Q: The target is a ParB-like partition protein from Actinomycetes: MLSAGHARALLSLEDPEAQDRLATRIVAEGLSVRAVEEIVAMGEEGPRRTPPRGPRATSPALHKLAARLSDQFDTRVKVDMGRSKGKITVEFASIEDLERIVAVMTASETASSPG

The starting design is a 94-residue minibinder: SLYEVRRAGRKFLRAHRVVVRNVKKAEPEKRDELKHLSKLKRRVMRAPTIYNFLEYLKNAGKIVKDSKSKDVKRSFKVLHREFLAFFDAVMANQ

Backbone model:
């Protein structure tokens, strides 16, 4: 569902291909306005003529960090740095997997969210 | 207010006409694309829905995207600004 907030974020993009890709993604994934604003701020829907080669890293340090987190969480982790913010993406296969990952993140937390 | 919507609409229409003029001068082969854009402009003015705003900007961007004309590019920046202001005025008054 496309709201005025979604539209405003899309209209801030001058590139019609970026607009189209993000609009399709909003509908397909049910993205919130806040999520769309984050995507725009990171520049993930900027001009793109070539297939992605993988996560966008701005330095070798970010790549090494992603690898360390992947080992620690025992799952795929991507670290992306945009123009105004960064993003860490952690994949999980189930709620139990997510709870395990959250426990690792907090280290000292014993409580988990009820499903 | 209706005054703010009307004022923003006039600025958008003026900016639209400047872009059309500049594209006609620099890229006369885009006549059919400009006709379509003017149809979309009329649609926005008659029914300023989210969909009609999005369709207009997408098509304006396509027309301007590969232009080598500084006048086209500069006038599109103005159009984009006035278009967003018009969208904001419309949404604030619904």
């Amino acid at each position: 569902m496309l709201s005025a907030g979604h539209a405003r974020a899309l209209l801030s993009l001058e590139d019609p291909e970026a607009q189209d890709r993000l609009a399709t993604r909003i509908v397909a994934e049910g993205l919130s306005v806040r999520a769309v604003e984050e995507i725009v701020a990171m520049g993930e829907e900027g001009p793109r003529r070539t297939p992605p080669r993988g996560p966008r890293a701005t330095s070798p340090a970010l790549h090494k960090l992603a690898a360390r987190l992947s080992d620690q969480f025992d799952t795929r982790v991507k670290v992306d740095m945009g123009r105004s913010k960064g993003k860490i993406t952690v994949e999980f296969a189930s709620i139990e997997d997510l709870e395990r990952i959250v426990a690792v993140m907090t280290a000292s937390e014993t409580a988990s969210s009820p499903g | 207010s209706l005054y703010e919507v009307r004022r923003a609409g006039r600025k958008f229409l003026r900016a639209h006409r400047v872009v059309v003029r500049n594209v006609k001068k620099a890229e006369p082969e885009k006549r059919d694309e400009l006709k379509h854009l003017s149809k979309l402009k009329r649609r926005v003015m008659r029914a300023p829905t989210i969909y009609n705003f999005l369709e207009y900007l997408k098509n304006a961007g396509k027309i301007v995207k590969d232009s080598k004309s500084k006048d086209v590019k500069r006038s599109f920046k103005v159009l984009h600004r006035e278009f967003l202001a018009f969208f904001d005025a419309v949404m604030a008054n619904q």

How does it sit?

A: Its third and fourth helices meet the target. Binder L54, L57, F83, L84 and F87 surround target L11, while binder K58, K65, K77 and D88 form salt bridges. These structures and all effects on binding are computed estimates, not measurements.

Q: Binder G61 grazes target E14 and P16, and binder F83 rests on target L11. Would G61V+F83Y be an upgrade?

A: No, a large predicted downgrade. No reliable pose emerges. Crowding is plausible, but neither swap can be singled out.

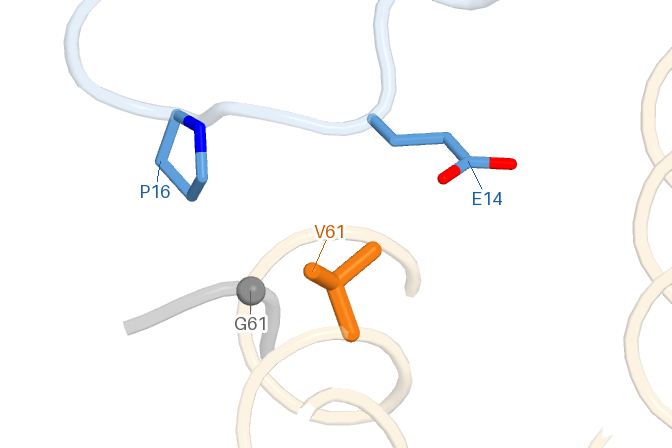
G61V beside target E14 and P16, with the old side chain gray, the new one orange and target residues blue. In every panel, a dashed line is a polar contact in that particular model; the text follows the consensus of the predictions, so the two can differ.

Q: Binder L57 lies against target L11. Is L57N a gain, a loss or neutral?

A: A predicted gain, and it becomes the working design. N57 still touches target L11 and hydrogen-bonds to target Q19 and the backbone of L11 and L13. Its amide probably satisfies polar groups that leucine cannot. Binder F53, L54 and K58 also gain contacts.

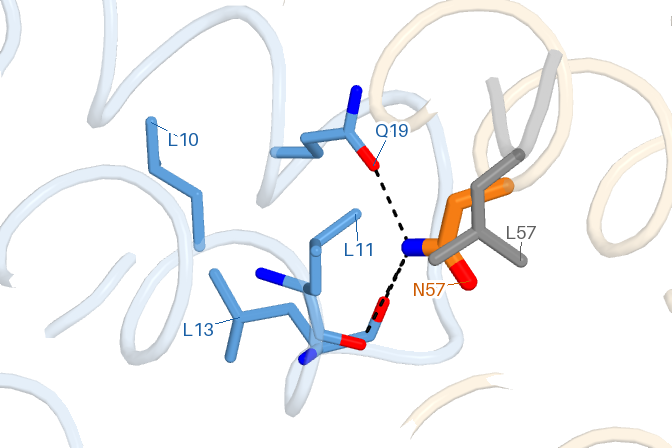
L57N with target L10, L11, L13 and Q19.

Q: Binder V19, in the first helix, has no lasting target contact. Is V19F an upgrade or a downgrade?

A: Neither; the prediction is a sideways move, so the swap is left out. F19 doesn't engage the target either.

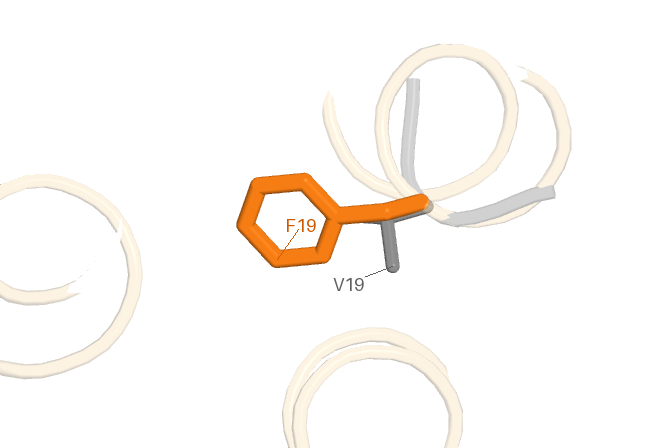
V19F, with no target residue near enough to draw.

Q: Binder F87 covers target A7, R8 and L11. Does F87L bind better or worse than the working design?

A: Far worse, by prediction, with no dependable pose. Leucine may be too small to replace the ring across that patch.

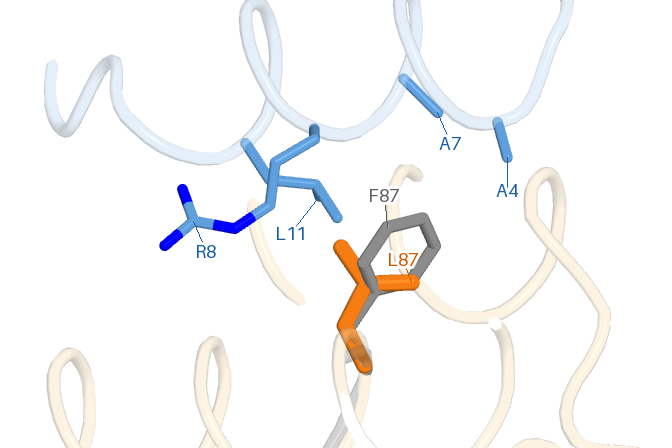
F87L overlaid on the earlier pose, with target A4, A7, R8 and L11.

Q: Binder D88 forms a salt bridge with target R8. If I introduce D88N, does binding go down?

A: Yes, predicted binding drops sharply. N88 makes only a hydrogen bond to that arginine, which also loses contact with binder L84. Since the shape hardly changes, the negative charge seems to matter.

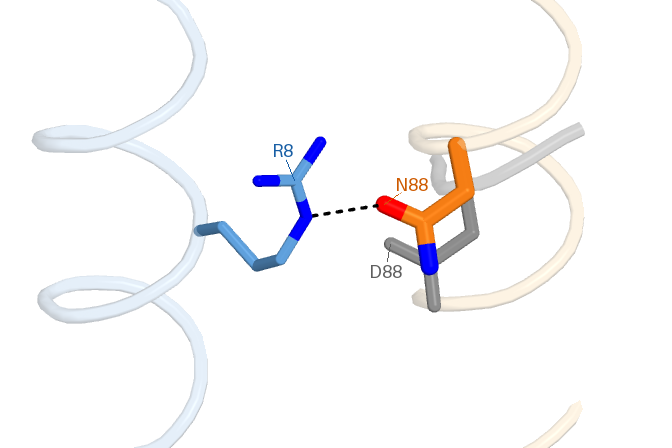
D88N with target R8.

Q: Neither binder V19 nor A60, in the third helix, steadily touches the target. Would V19F+A60L be an upgrade?

A: Yes, a large predicted upgrade, and both swaps join L57N in the working design. Neither new residue engages the target, and binder H80 loses target E14, so contacts don't explain it. As V19F alone was neutral, L60 may steady the fold, by itself or with F19.

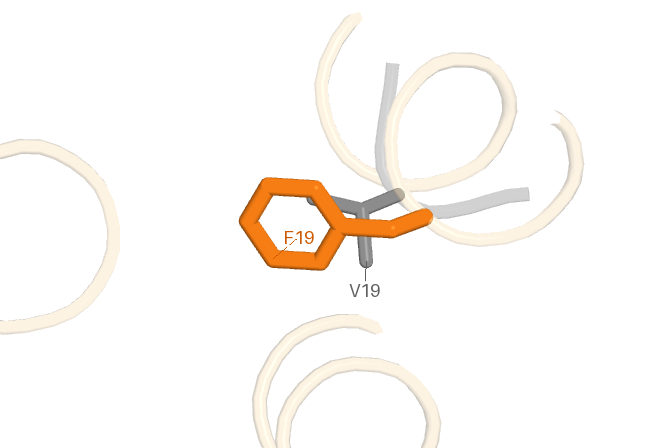
V19F, with no target residue within drawing range.

Q: Back to binder F87, on target A7, R8 and L11: is F87E a gain, a loss or neutral?

A: A heavy predicted loss, leaving the pose uncertain. Even with an arginine nearby, glutamate probably cannot stand in for a broad nonpolar ring.

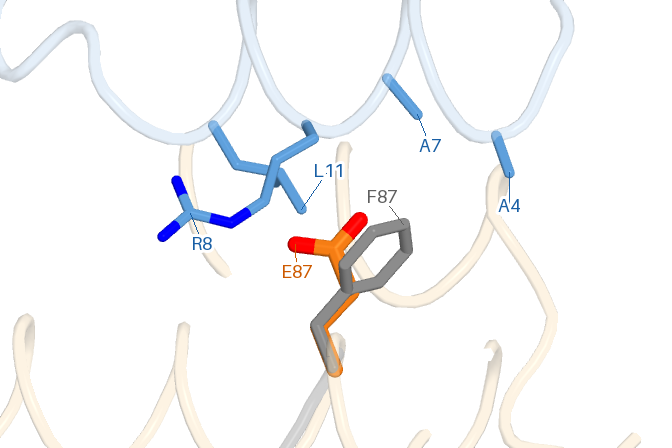
F87E overlaid on the earlier pose, with target A4, A7, R8 and L11.

Q: Binder F83 presses on target L11. Is F83D an upgrade or a downgrade?

A: A steep computed downgrade. D83 only brushes that leucine, and hydrogen bonds from binder N57 to target L13 and from the binder's L54 backbone to target Q19 disappear. A charge likely suits this greasy pocket poorly.

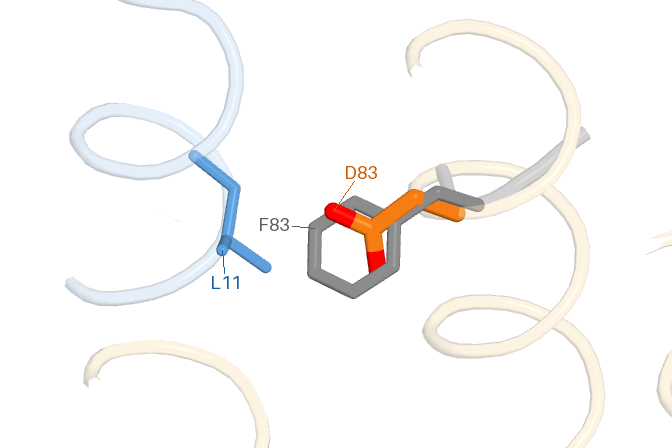
F83D with target L11.

Q: Binder N57 hydrogen-bonds to target L11, L13 and Q19, and binder G61 skims target E14 and P16. Does N57F+G61A bind better or worse?

A: Much worse, in the prediction. F57 touches the same residues without hydrogen bonds, and A61 meets target P16. Lost bonds, crowding or both could be responsible.

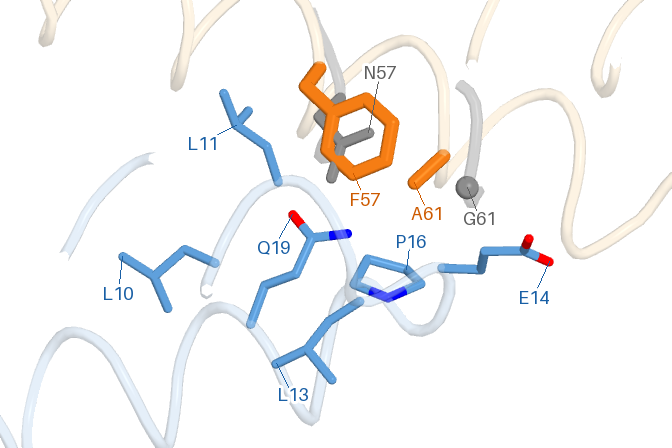
N57F+G61A with target L10, L11, L13, E14, P16 and Q19.

Q: If I introduce just G61A, beside target E14 and P16, does binding go down?

A: Yes, it is expected to fall steeply. A61 presses against target P16, and binder N57 loses its bond to the target's L13 backbone. Even a methyl group seems to hinder close approach, which could also account for the earlier variants that replaced this glycine.

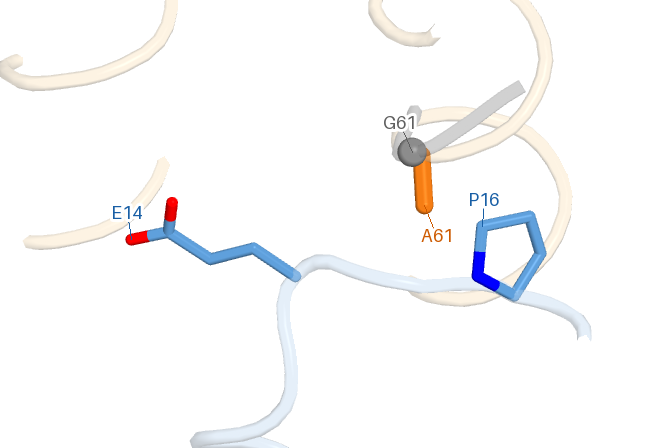
G61A with target E14 and P16.

Q: Binder K62 touches target P16, and binder L84 touches target R8 and L11. Would K62W+L84W be an upgrade?

A: No, a major modelled downgrade. Both keep their partners, with W62 adding target E17 and H63 and W84 adding target S12. Those contacts don't explain the loss, though either ring may be too bulky.

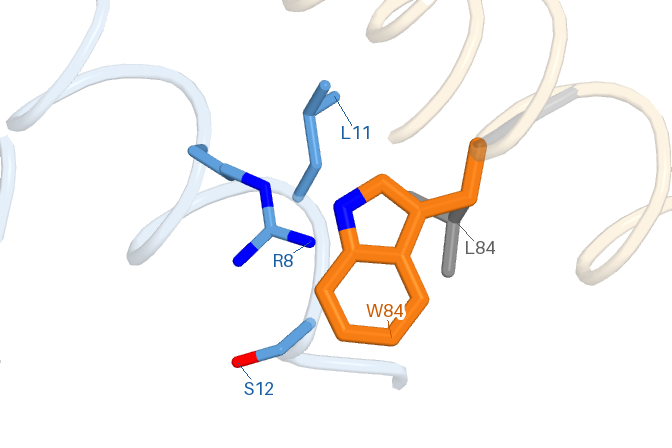
L84W with target R8, L11 and S12, the old binder overlaid on the new pose.

Q: Binder F76 rests on target E14, while binder H80 touches target S12 and hydrogen-bonds to the L11 backbone. Is F76K+H80F a gain, a loss or neutral?

A: A large predicted loss. K76 has no stable contact, F80 scarcely reaches target L11, and binder K77 loses its salt bridge to target E14. Phenylalanine cannot make histidine's hydrogen bond, but either swap could be at fault.

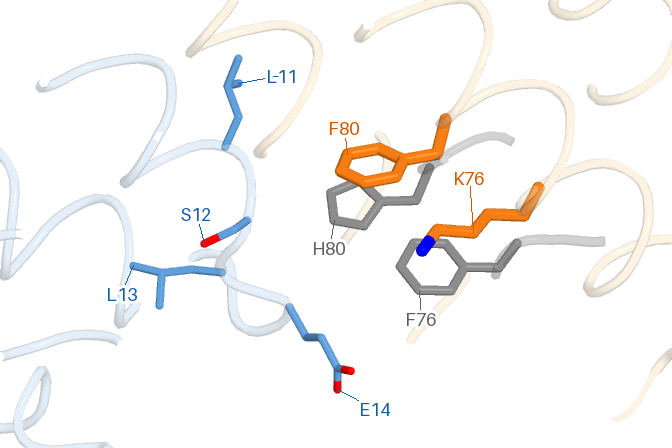
F76K+H80F with target L11, S12, L13 and E14.

Q: Binder L54 sits against target L10 and L11, its backbone bonded to target Q19. Is L54M an upgrade or a downgrade?

A: A predicted downgrade. M54 keeps all that and reaches target L2, so the contacts offer no clear reason. Flexible methionine may fit less snugly than branched leucine.

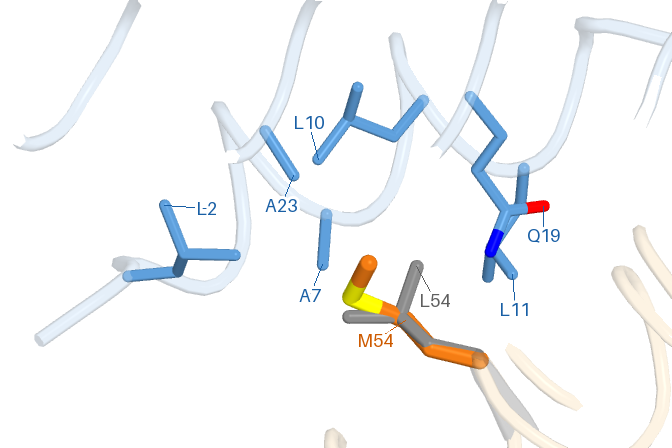
L54M with target L2, A7, L10, L11, Q19 and A23.

Q: Binder D88 pairs with target R8. Does D88L bind better or worse than the working design?

A: Predicted binding is far worse, with no trustworthy pose. Like asparagine, leucine lacks the charge this position appears to need.

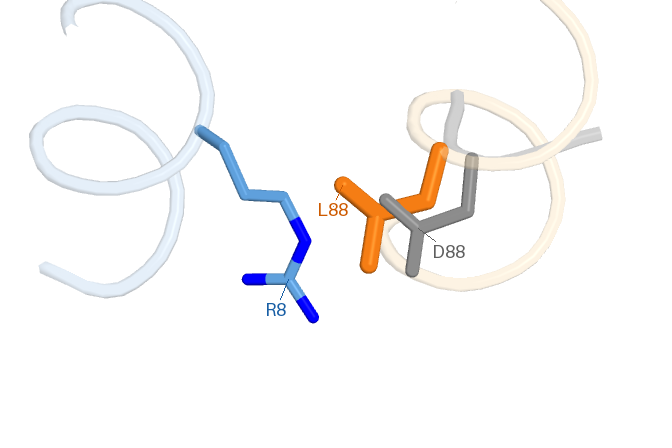
D88L overlaid on the earlier pose, with target R8.

Q: Besides that pairing, binder M91 touches target A4. If I introduce D88L+M91V, does binding go down?

A: Yes, it drops sharply in the prediction, again without a settled pose. D88L already does that alone, so the effect of M91V is unclear.

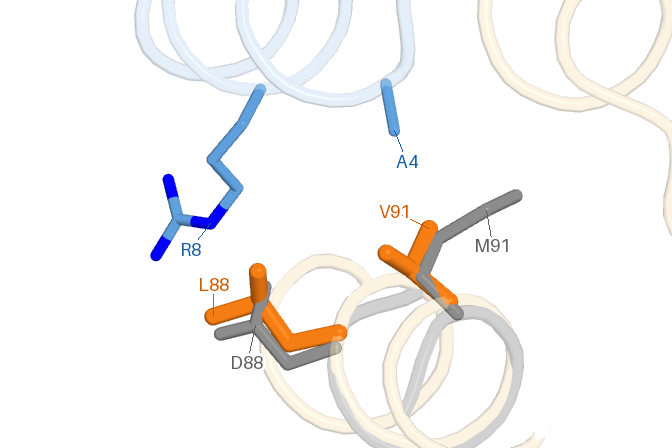
D88L+M91V overlaid on the earlier pose, with target A4 and R8.

Q: Binder F53 and F76 lean on target L11 and E14, respectively. Would F53M+F76M be an upgrade?

A: No, a large computed downgrade. Each methionine only grazes its partner. The rings probably fill space better, though their contributions can't be separated.

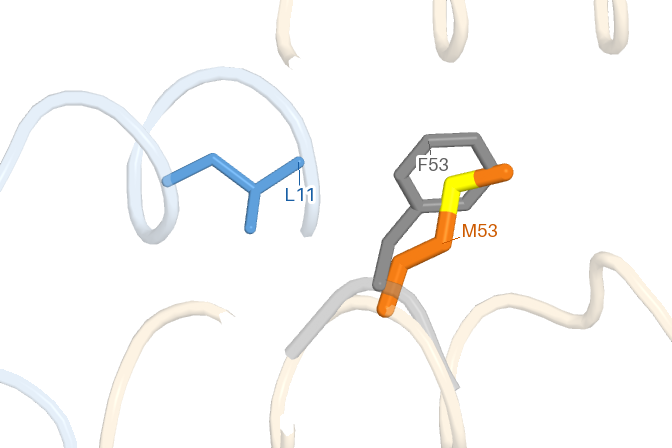
F53M with target L11.

Q: Returning to binder L54, which meets target L10, L11 and Q19, is L54E a gain, a loss or neutral?

A: A severe predicted loss. E54 keeps target L11 but loses L10 and the bond to Q19. A carboxylate is presumably a poor match for those leucines.

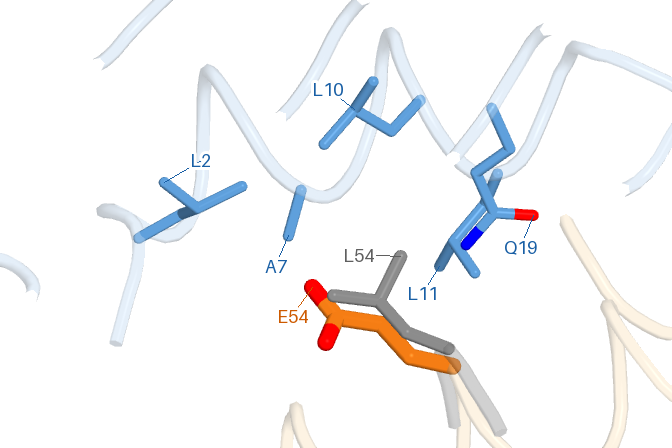
L54E with target L2, A7, L10, L11 and Q19.

Q: Which design comes out best?

A: The one carrying V19F+L57N+A60L, predicted to bind far better than the start, with a confidently modelled interface: SLYEVRRAGRKFLRAHRVFVRNVKKAEPEKRDELKHLSKLKRRVMRAPTIYNFLEYNKNLGKIVKDSKSKDVKRSFKVLHREFLAFFDAVMANQ

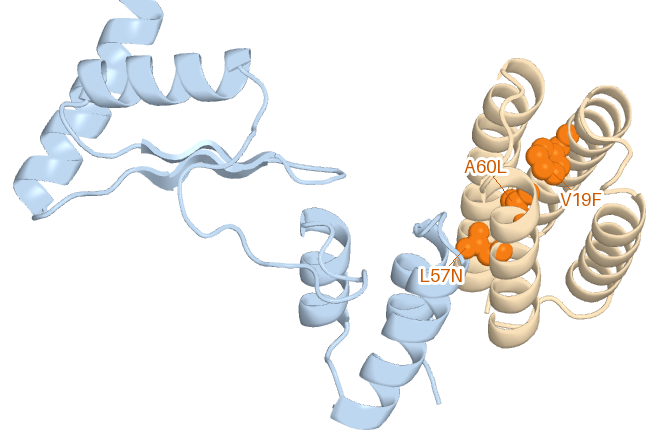
The whole final complex, with the target pale blue, the binder pale orange and the side chains of V19F+L57N+A60L as orange spheres.

Q: What does this target want from a binder?

A: The predictions favor a nonpolar pocket around target L11, with leucine at binder position 54 and phenylalanine at 83 and 87. At its rim, they favor binder N57 bonding to the target backbone, a negative D88 facing target R8, and glycine at binder position 61 to leave room for target P16. Binder F53, K62, F76, H80 and L84 look worth keeping, as do F19 and L60 outside the contact surface, though that evidence comes from paired swaps.

They disfavor charges in the pocket, a smaller side chain at binder position 87, a neutral one at 88 and added bulk at 61. A larger side chain that touches more of the target does not necessarily improve predicted binding.